Interviewer: The target is a DUF1659 domain-containing protein from Staphylococcus.

Target sequence: MNTKQVALILTQNIITPEGKTSKSTRKINQLNPDATNDDLRRFATIIETLTGEHYDQVEVVKTSIISM

Starting nanobody: EVQLVESGGGLVQPGGSLRLSCAASGFTFSDYSMSWVRQAPGKGLEWIGTIFTGGSTLYNPSLKSLVTISRDNSKNTLYLQMNSLRAEDTATYYCAAIDATKPSRPGGGLDYWGQGTTVTVSS

Modelled complex:
């Protein structure tokens, strides 16, 4: 049985009052591995609505076990 | 006119179970992704989970073992099954919808909202 882990990394670039660029990330683990990329993209917009954050980058992390 | 109406809220004892319903009208239900969101008194909104048009679900990892989302497209109804309820699950529960035939847009994740149904978990 190959176990898959799916996580989403949501990144926003924040400009501080001093003019510096900072980045903030939110990682959401244990997501359904059957979700499509369209589902995950739509999920990211849901989180934006609920948090008021705007994500400049959305990454999908998938991990599978490869049998030898 | 798009309408989402939640029902099934009420008073329940700790450890109890409850099923909420969300009746939808005014749109082609099978084209919409459906979400449950809750707000405890004095707190912010908390995402519970989303069921997509293909039937797959995503859950808030902290709630994943306690909730199940399902939909019945023939009845235009979304469901939330909640088990092992605790006092901290006291909240207003909202269903929300977004047209999944359109490309996702930043900040546009939940277009239509119901008025909410209140669940109180108390002895």
């Amino acid at each position: 049985m190959n176990t898959k882990q799916v996580a989403l990394i949501l990144t926003q670039n924040i400009i501080t009052p001093e003019g510096k660029t900072s980045k903030s990330t939110r990682k959401i683990n244990q997501l359904n591995p059957d979700a499509t990329n369209d589902d995950l993209r739509r999920f990211a917009t849901i989180i934006e609505t609920l948090t008021g954050e705007h994500y400049d980058q959305v990454e999908v992390v998938k991990t599978s076990i490869i049998s030898m | 006119e798009v309408q989402l109406v939640e029902s099934g809220g009420g008073l329940v004892q700790p450890g109890g179970s409850l099923r909420l319903s969300c009746a939808a009208s005014g749109f082609t239900f099978s084209d919409y992704s459906m979400s449950w969101v809750r707000q405890a008194p004095g707190k912010g909104l908390e995402w519970i989970g989303t069921i997509f048009t293909g039937g797959s679900t995503l859950y808030n990892p902290s709630l994943k073992s306690l909730v199940t989302i399902s939909r019945d497209n023939s009845k235009n109804t979304l469901y939330l099954q909640m088990n092992s309820l605790r006092a901290e699950d006291t909240a207003t529960y909202y269903c929300a919808a977004i047209d999944a035939t359109k490309p996702s847009r930043p900040g546009g994740g939940l277009d239509y909202w119901g008025q909410g149904t209140t669940v109180t978990v108390s002895s």

Designer: All structures and binding outcomes here are model predictions, and experiments might show something different.

Interviewer: What does L110F do to the nanobody?

Designer: It ranks far lower than the start, which remains the parent. In CDR3, L110 rests against the target's helical I46, T49 and L50. Phenylalanine is also hydrophobic, but the variant cannot be placed reliably, suggesting that the ring fits this patch poorly.

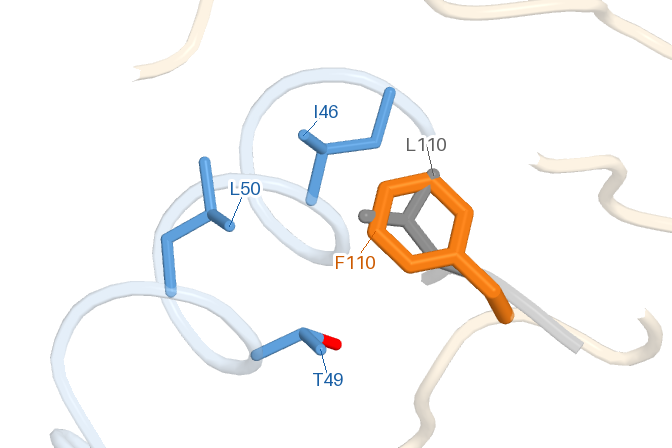
L110F is shown with the old side chain in gray, the new one in orange, and target I46, T49 and L50 in blue. In every panel, a dashed line is a polar contact in that particular model; the text goes by what most predictions agree on, which may be fewer bonds.

Interviewer: And L110K?

Designer: That is also much less likely to bind, by the model. Its pose is uncertain, but putting a charge against target I46 and L50 would probably be costly.

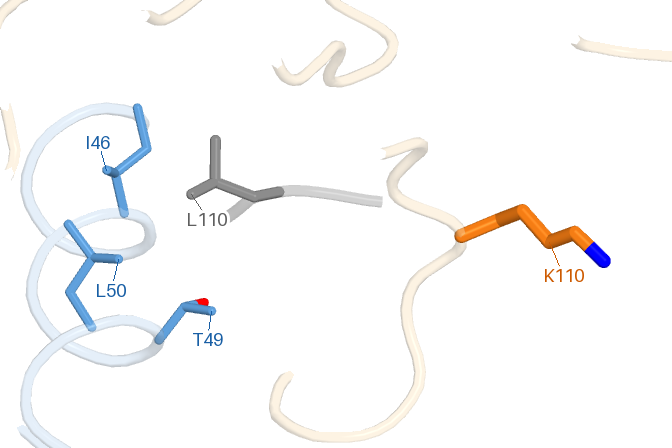
L110K is laid onto the parent's pose beside target I46, T49 and L50.

Interviewer: How does F52D/T57I/A100K fare?

Designer: It is expected to reduce affinity sharply. In the parent's CDR2, F52 lies against target D39 and the T57 backbone hydrogen-bonds to target N32, while CDR3's A100 grazes target R42. An aspartate might repel D39, but without a dependable pose or separate substitutions, none can take the blame.

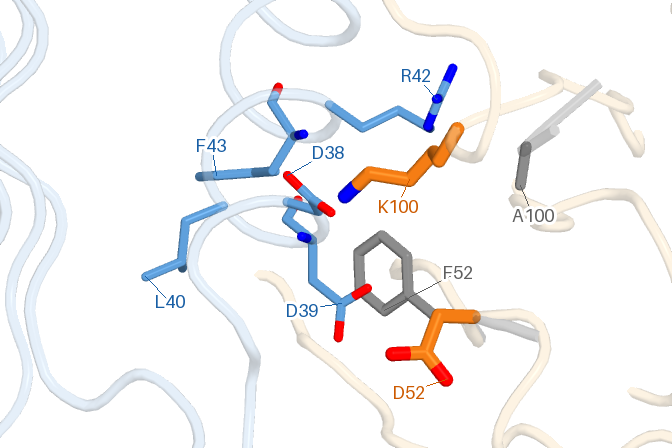
F52D and A100K are overlaid on the parent's pose near target D39, R42 and F43.

Interviewer: What about D99S?

Designer: It ranks lower, with no trustworthy pose. This CDR3 residue hydrogen-bonds to target R42 through its backbone, which serine could also do, so the contacts don't explain the drop.

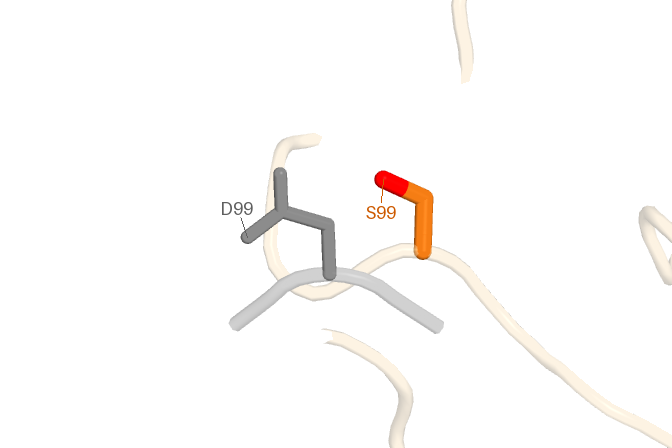
D99S appears with no target residue near enough to draw.

Interviewer: And the step to L58S/G108L/G109N?

Designer: By the model, binding becomes far less likely, and the placement is unresolved. CDR2's L58 normally meets target L31, N32 and F43. In CDR3, G108 skims target T45 and T49, and the G109 backbone bonds to T49. Lost hydrophobic contact or a crowded loop could each contribute.

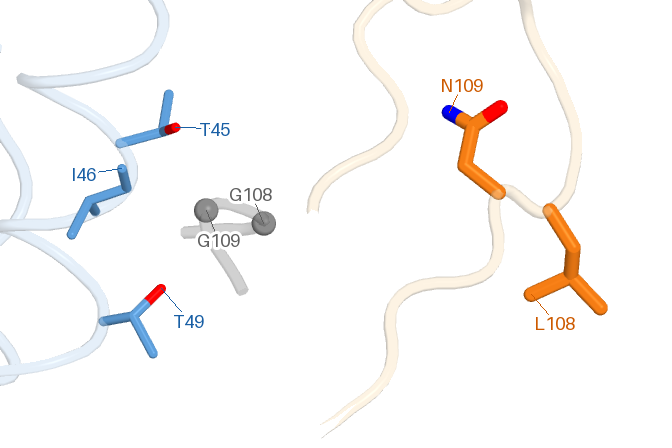
G108L and G109N are superimposed on the parent's pose by target T45, I46 and T49.

Interviewer: What happens with T50I?

Designer: The variant ranks lower. T50 in CDR2 sits against target I46, and the larger isoleucine may not fit there, though the new pose is too uncertain to tell.

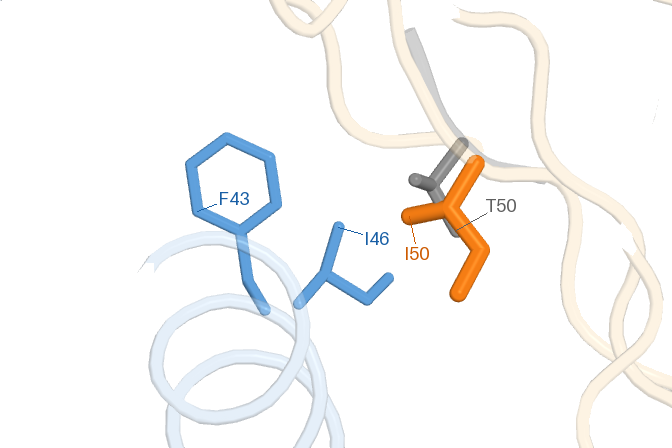
T50I is shown beside target F43 and I46.

Interviewer: How about S104K/R105L/G109Q?

Designer: Together they are expected to reduce affinity. In the parent's CDR3, S104 meets target R42, R105 brushes target T45, and G109 bonds to target T49. Lysine near arginine could be repulsive, or losing glycine could strain the loop, but no reliable structure settles it.

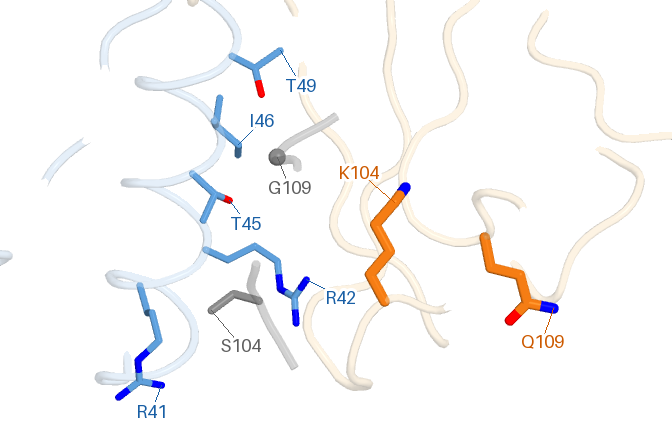
S104K and G109Q are laid onto the parent's pose near target R41, R42, T45 and T49.

Interviewer: And T50I/G107A/G109S?

Designer: It ranks far lower and lacks a credible pose. T50I, facing target I46, is already unfavorable alone. The binder's G107 backbone bonds to target E48 and T49, and that of G109 to T49. The steeper fall suggests that replacing one or both glycines adds harm, perhaps because glycine permits backbone shapes that other residues resist.

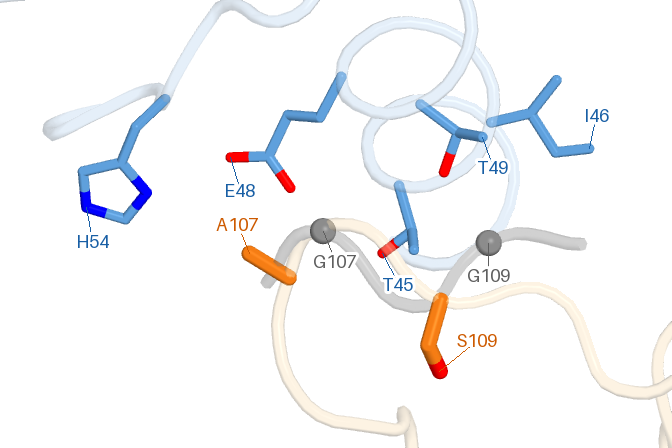
G107A and G109S appear with target T45, E48, T49 and H54.

Interviewer: What does T57I do alone?

Designer: It ranks far higher and becomes the parent. Position 57 keeps its backbone hydrogen bond to target N32, while target R42 gains contact with binder F52 and loses close contact with binder I98. Those shifts hardly explain so large a gain, though isoleucine might steady CDR2. The earlier F52D/T57I/A100K loss now seems attributable to one or both of the other substitutions.

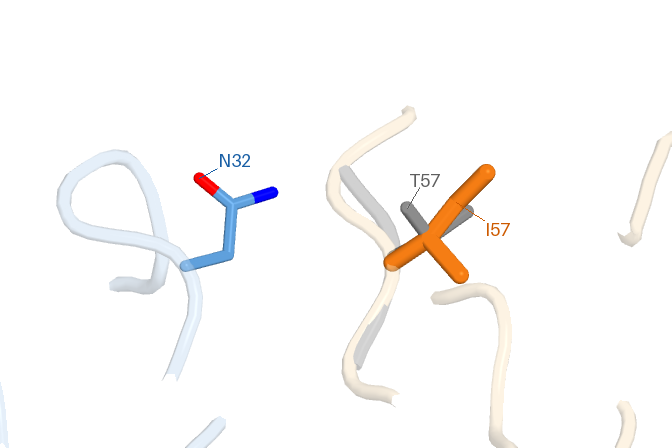
T57I is shown next to target N32.

Interviewer: How does S56V compare with that parent?

Designer: It is expected to enhance affinity, and it is carried forward. The CDR2 serine hydrogen-bonds to target D39, whereas valine nestles against target N32, D34 and A35. Packing along that loop plausibly outweighs a hydrogen bond for which water can compete.

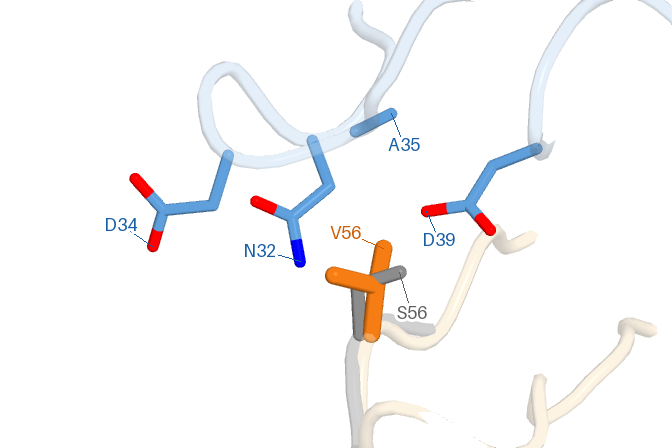
S56V appears among target N32, D34, A35 and D39.

Interviewer: What about S33W?

Designer: The model makes it much less likely to bind. S33 in CDR1 only just reaches target R42. Tryptophan leaves the pose undetermined, possibly because there is no room for its rings.

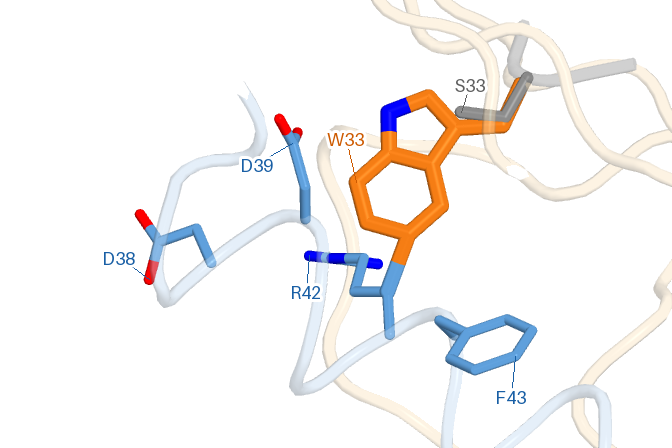
S33W is shown with target D38, D39, R42 and F43.

Interviewer: And A100K by itself?

Designer: That step ranks lower. A glancing contact with target R42 becomes a backbone hydrogen bond, and binder I98 gains contact with target I46, but binder F52 loses its contact with R42. A positive charge near that arginine may offset the gains.

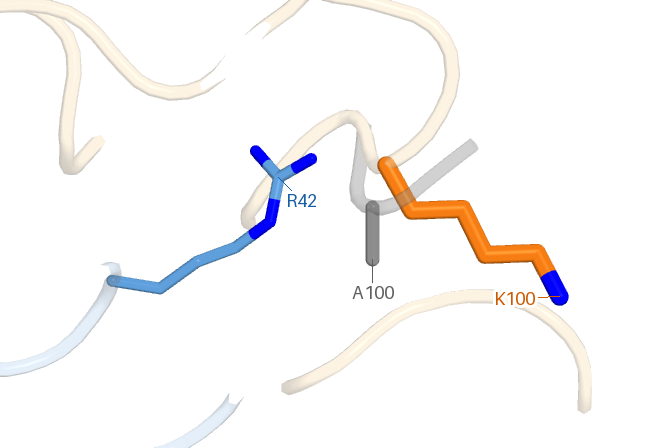
A100K appears beside target R42.

Interviewer: What comes of Y59E/P103L/G108Y?

Designer: Predicted affinity is reduced. All these binder positions stay peripheral: 59 in CDR2 brushes target L31, 103 in CDR3 brushes target R42, and 108 still skims target T49 but no longer T45. Binder F52 also loses contact with R42. Nothing here singles out one substitution.

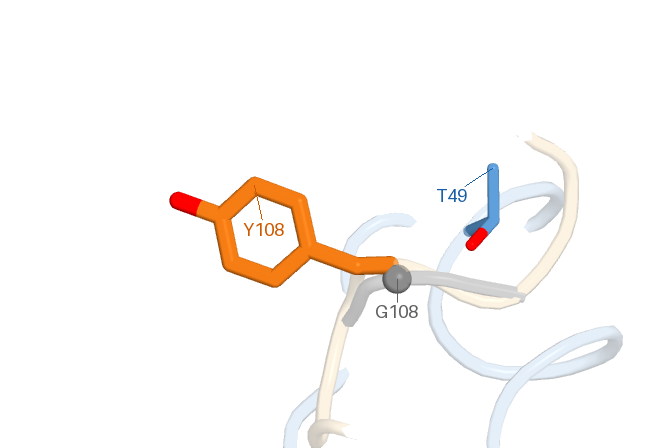
G108Y is shown near target T49.

Interviewer: And I98Q/S104P/G108Y?

Designer: This combination is more likely to bind, by the model, and becomes the parent. Where binder I98 only grazes target R42, glutamine lies against it and hydrogen-bonds to target T45, which seems to suit this polar stretch of helix. Binder P104 reaches target R41 as well as R42, while Y108 stays marginal. The binder's D99 and A100 gain backbone bonds to R42, and A100 packs against it as F52 loses that contact. The credit belongs to the set.

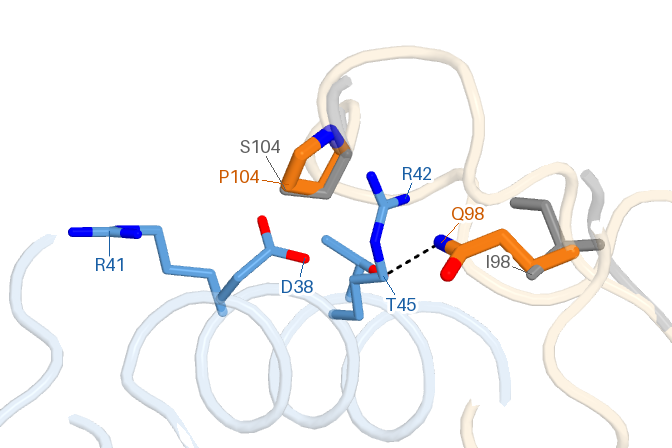
I98Q and S104P appear with target D38, R41, R42 and T45.

Interviewer: What if P104S restores the serine?

Designer: The ranking is essentially unchanged, and the parent keeps proline. Serine still meets target R42 but not R41, and binder A100 loses its packing against R42. So proline seems dispensable, pointing to I98Q, G108Y or both for the previous gain. The contacts favor Q98, but no variant isolates it.

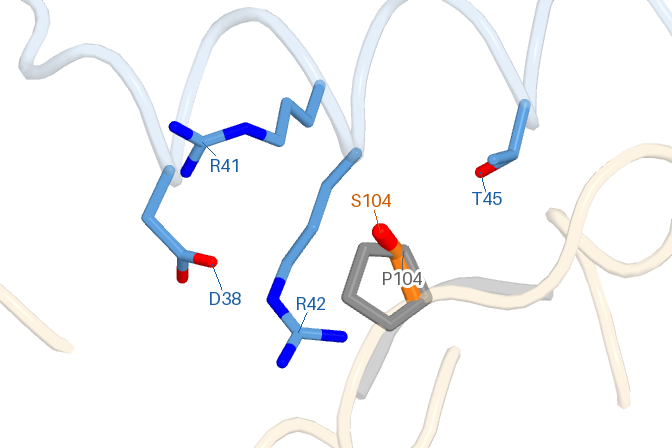
P104S is shown alongside target D38, R41, R42 and T45.

Interviewer: How does L58W/Y59M/P106S do?

Designer: It ranks far lower. Binder W58 keeps leucine's partners, adds target L8, A35 and L40, and bonds to the backbone of target N32. M59 still brushes target L31, and CDR3's S106 turns a faint contact with target E48 into a hydrogen bond. However, binder T50 loses target I46, and G107 loses its backbone bonds to target E48 and T49. The local gains apparently come at the expense of the wider fit.

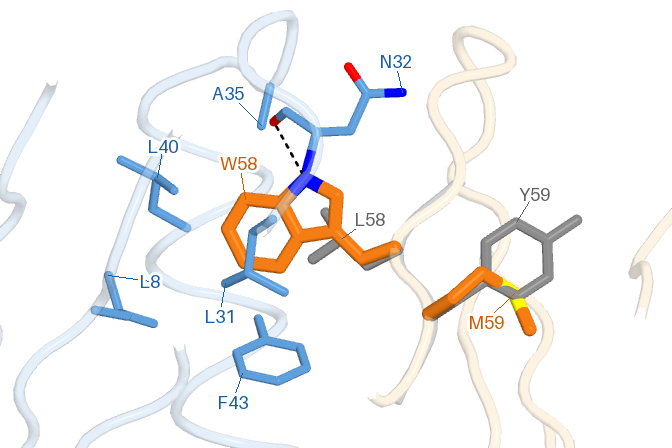
L58W and Y59M appear among target L8, L31, N32, A35, L40 and F43.

Interviewer: What about A100Q?

Designer: Expected affinity stays about level, so alanine remains. Glutamine still lies against target R42 but loses the backbone bond, and binder P104 loses contact with target R41. Neither interaction appears essential.

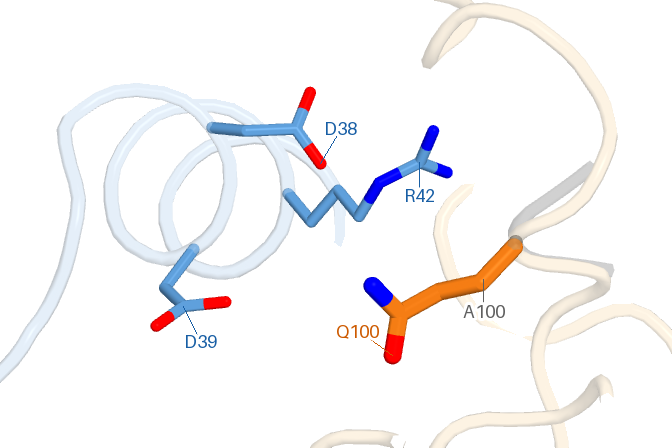
A100Q is shown near target D38, D39 and R42.

Interviewer: And L58I?

Designer: It is about as likely to bind as the parent, by the model, and leucine stays. Isoleucine keeps target L31 and F43 while giving up N32, suggesting that the hydrophobic partners matter most.

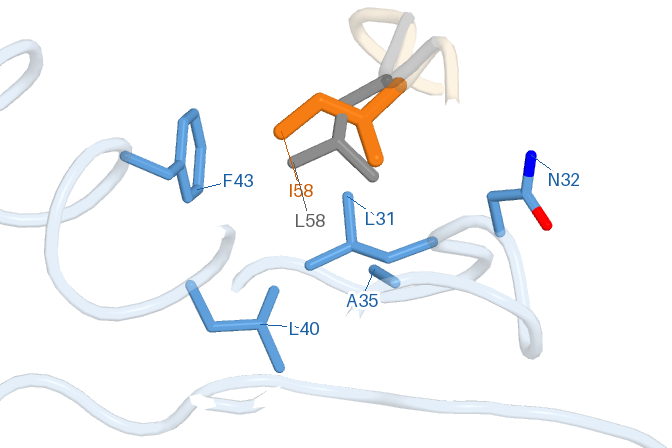
L58I appears beside target L31, N32 and F43.

Interviewer: Which design ranks highest overall?

Designer: The one carrying S56V/T57I/I98Q/S104P/G108Y, numbered sequentially along the chain rather than by an antibody scheme. It ranks far above the start, with a confidently predicted interface.

Its sequence: EVQLVESGGGLVQPGGSLRLSCAASGFTFSDYSMSWVRQAPGKGLEWIGTIFTGGVILYNPSLKSLVTISRDNSKNTLYLQMNSLRAEDTATYYCAAQDATKPPRPGYGLDYWGQGTTVTVSS

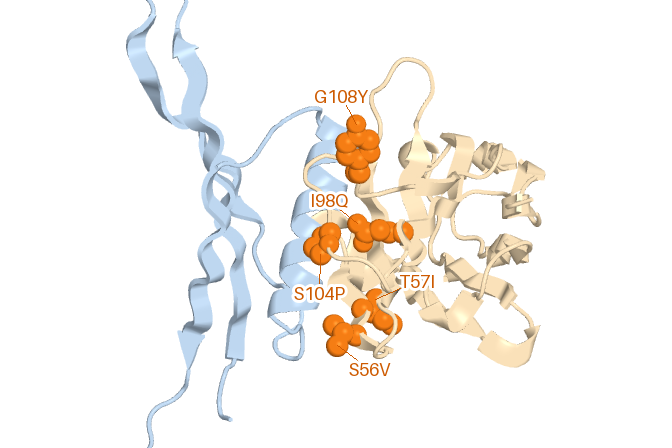
The whole final complex shows the target in pale blue and the binder in pale orange, with side chains that differ from the start as orange spheres.

Interviewer: What does this target want from a binder?

Designer: The predictions favor well-fitted hydrophobic cover over target F43, I46 and L50. On the binder, that means leucine at 110, leucine or isoleucine at 58, and the modestly sized threonine at 50. Framework residues V37, L45, W47 and W113 complete that surface, though no step varies them.

Along the target loop around N32, they favor branched nonpolar side chains in CDR2: valine at 56 and especially isoleucine at 57. Around target R42 and T45, the preferred design uses glutamine at 98 and CDR3 backbone hydrogen bonds, with aspartate ranking above serine at 99. Binder position 104 accepts serine or proline, and 100 accepts alanine or glutamine. Glycines at 107 and 109 present their backbones to the target's E48 and T49 region and look worth keeping, although they are only replaced in combinations.

The predictions argue against phenylalanine or lysine at binder position 110, tryptophan at 33, isoleucine at 50 and lysine at 100, and against adding contacts in one place at the cost of those along the target helix.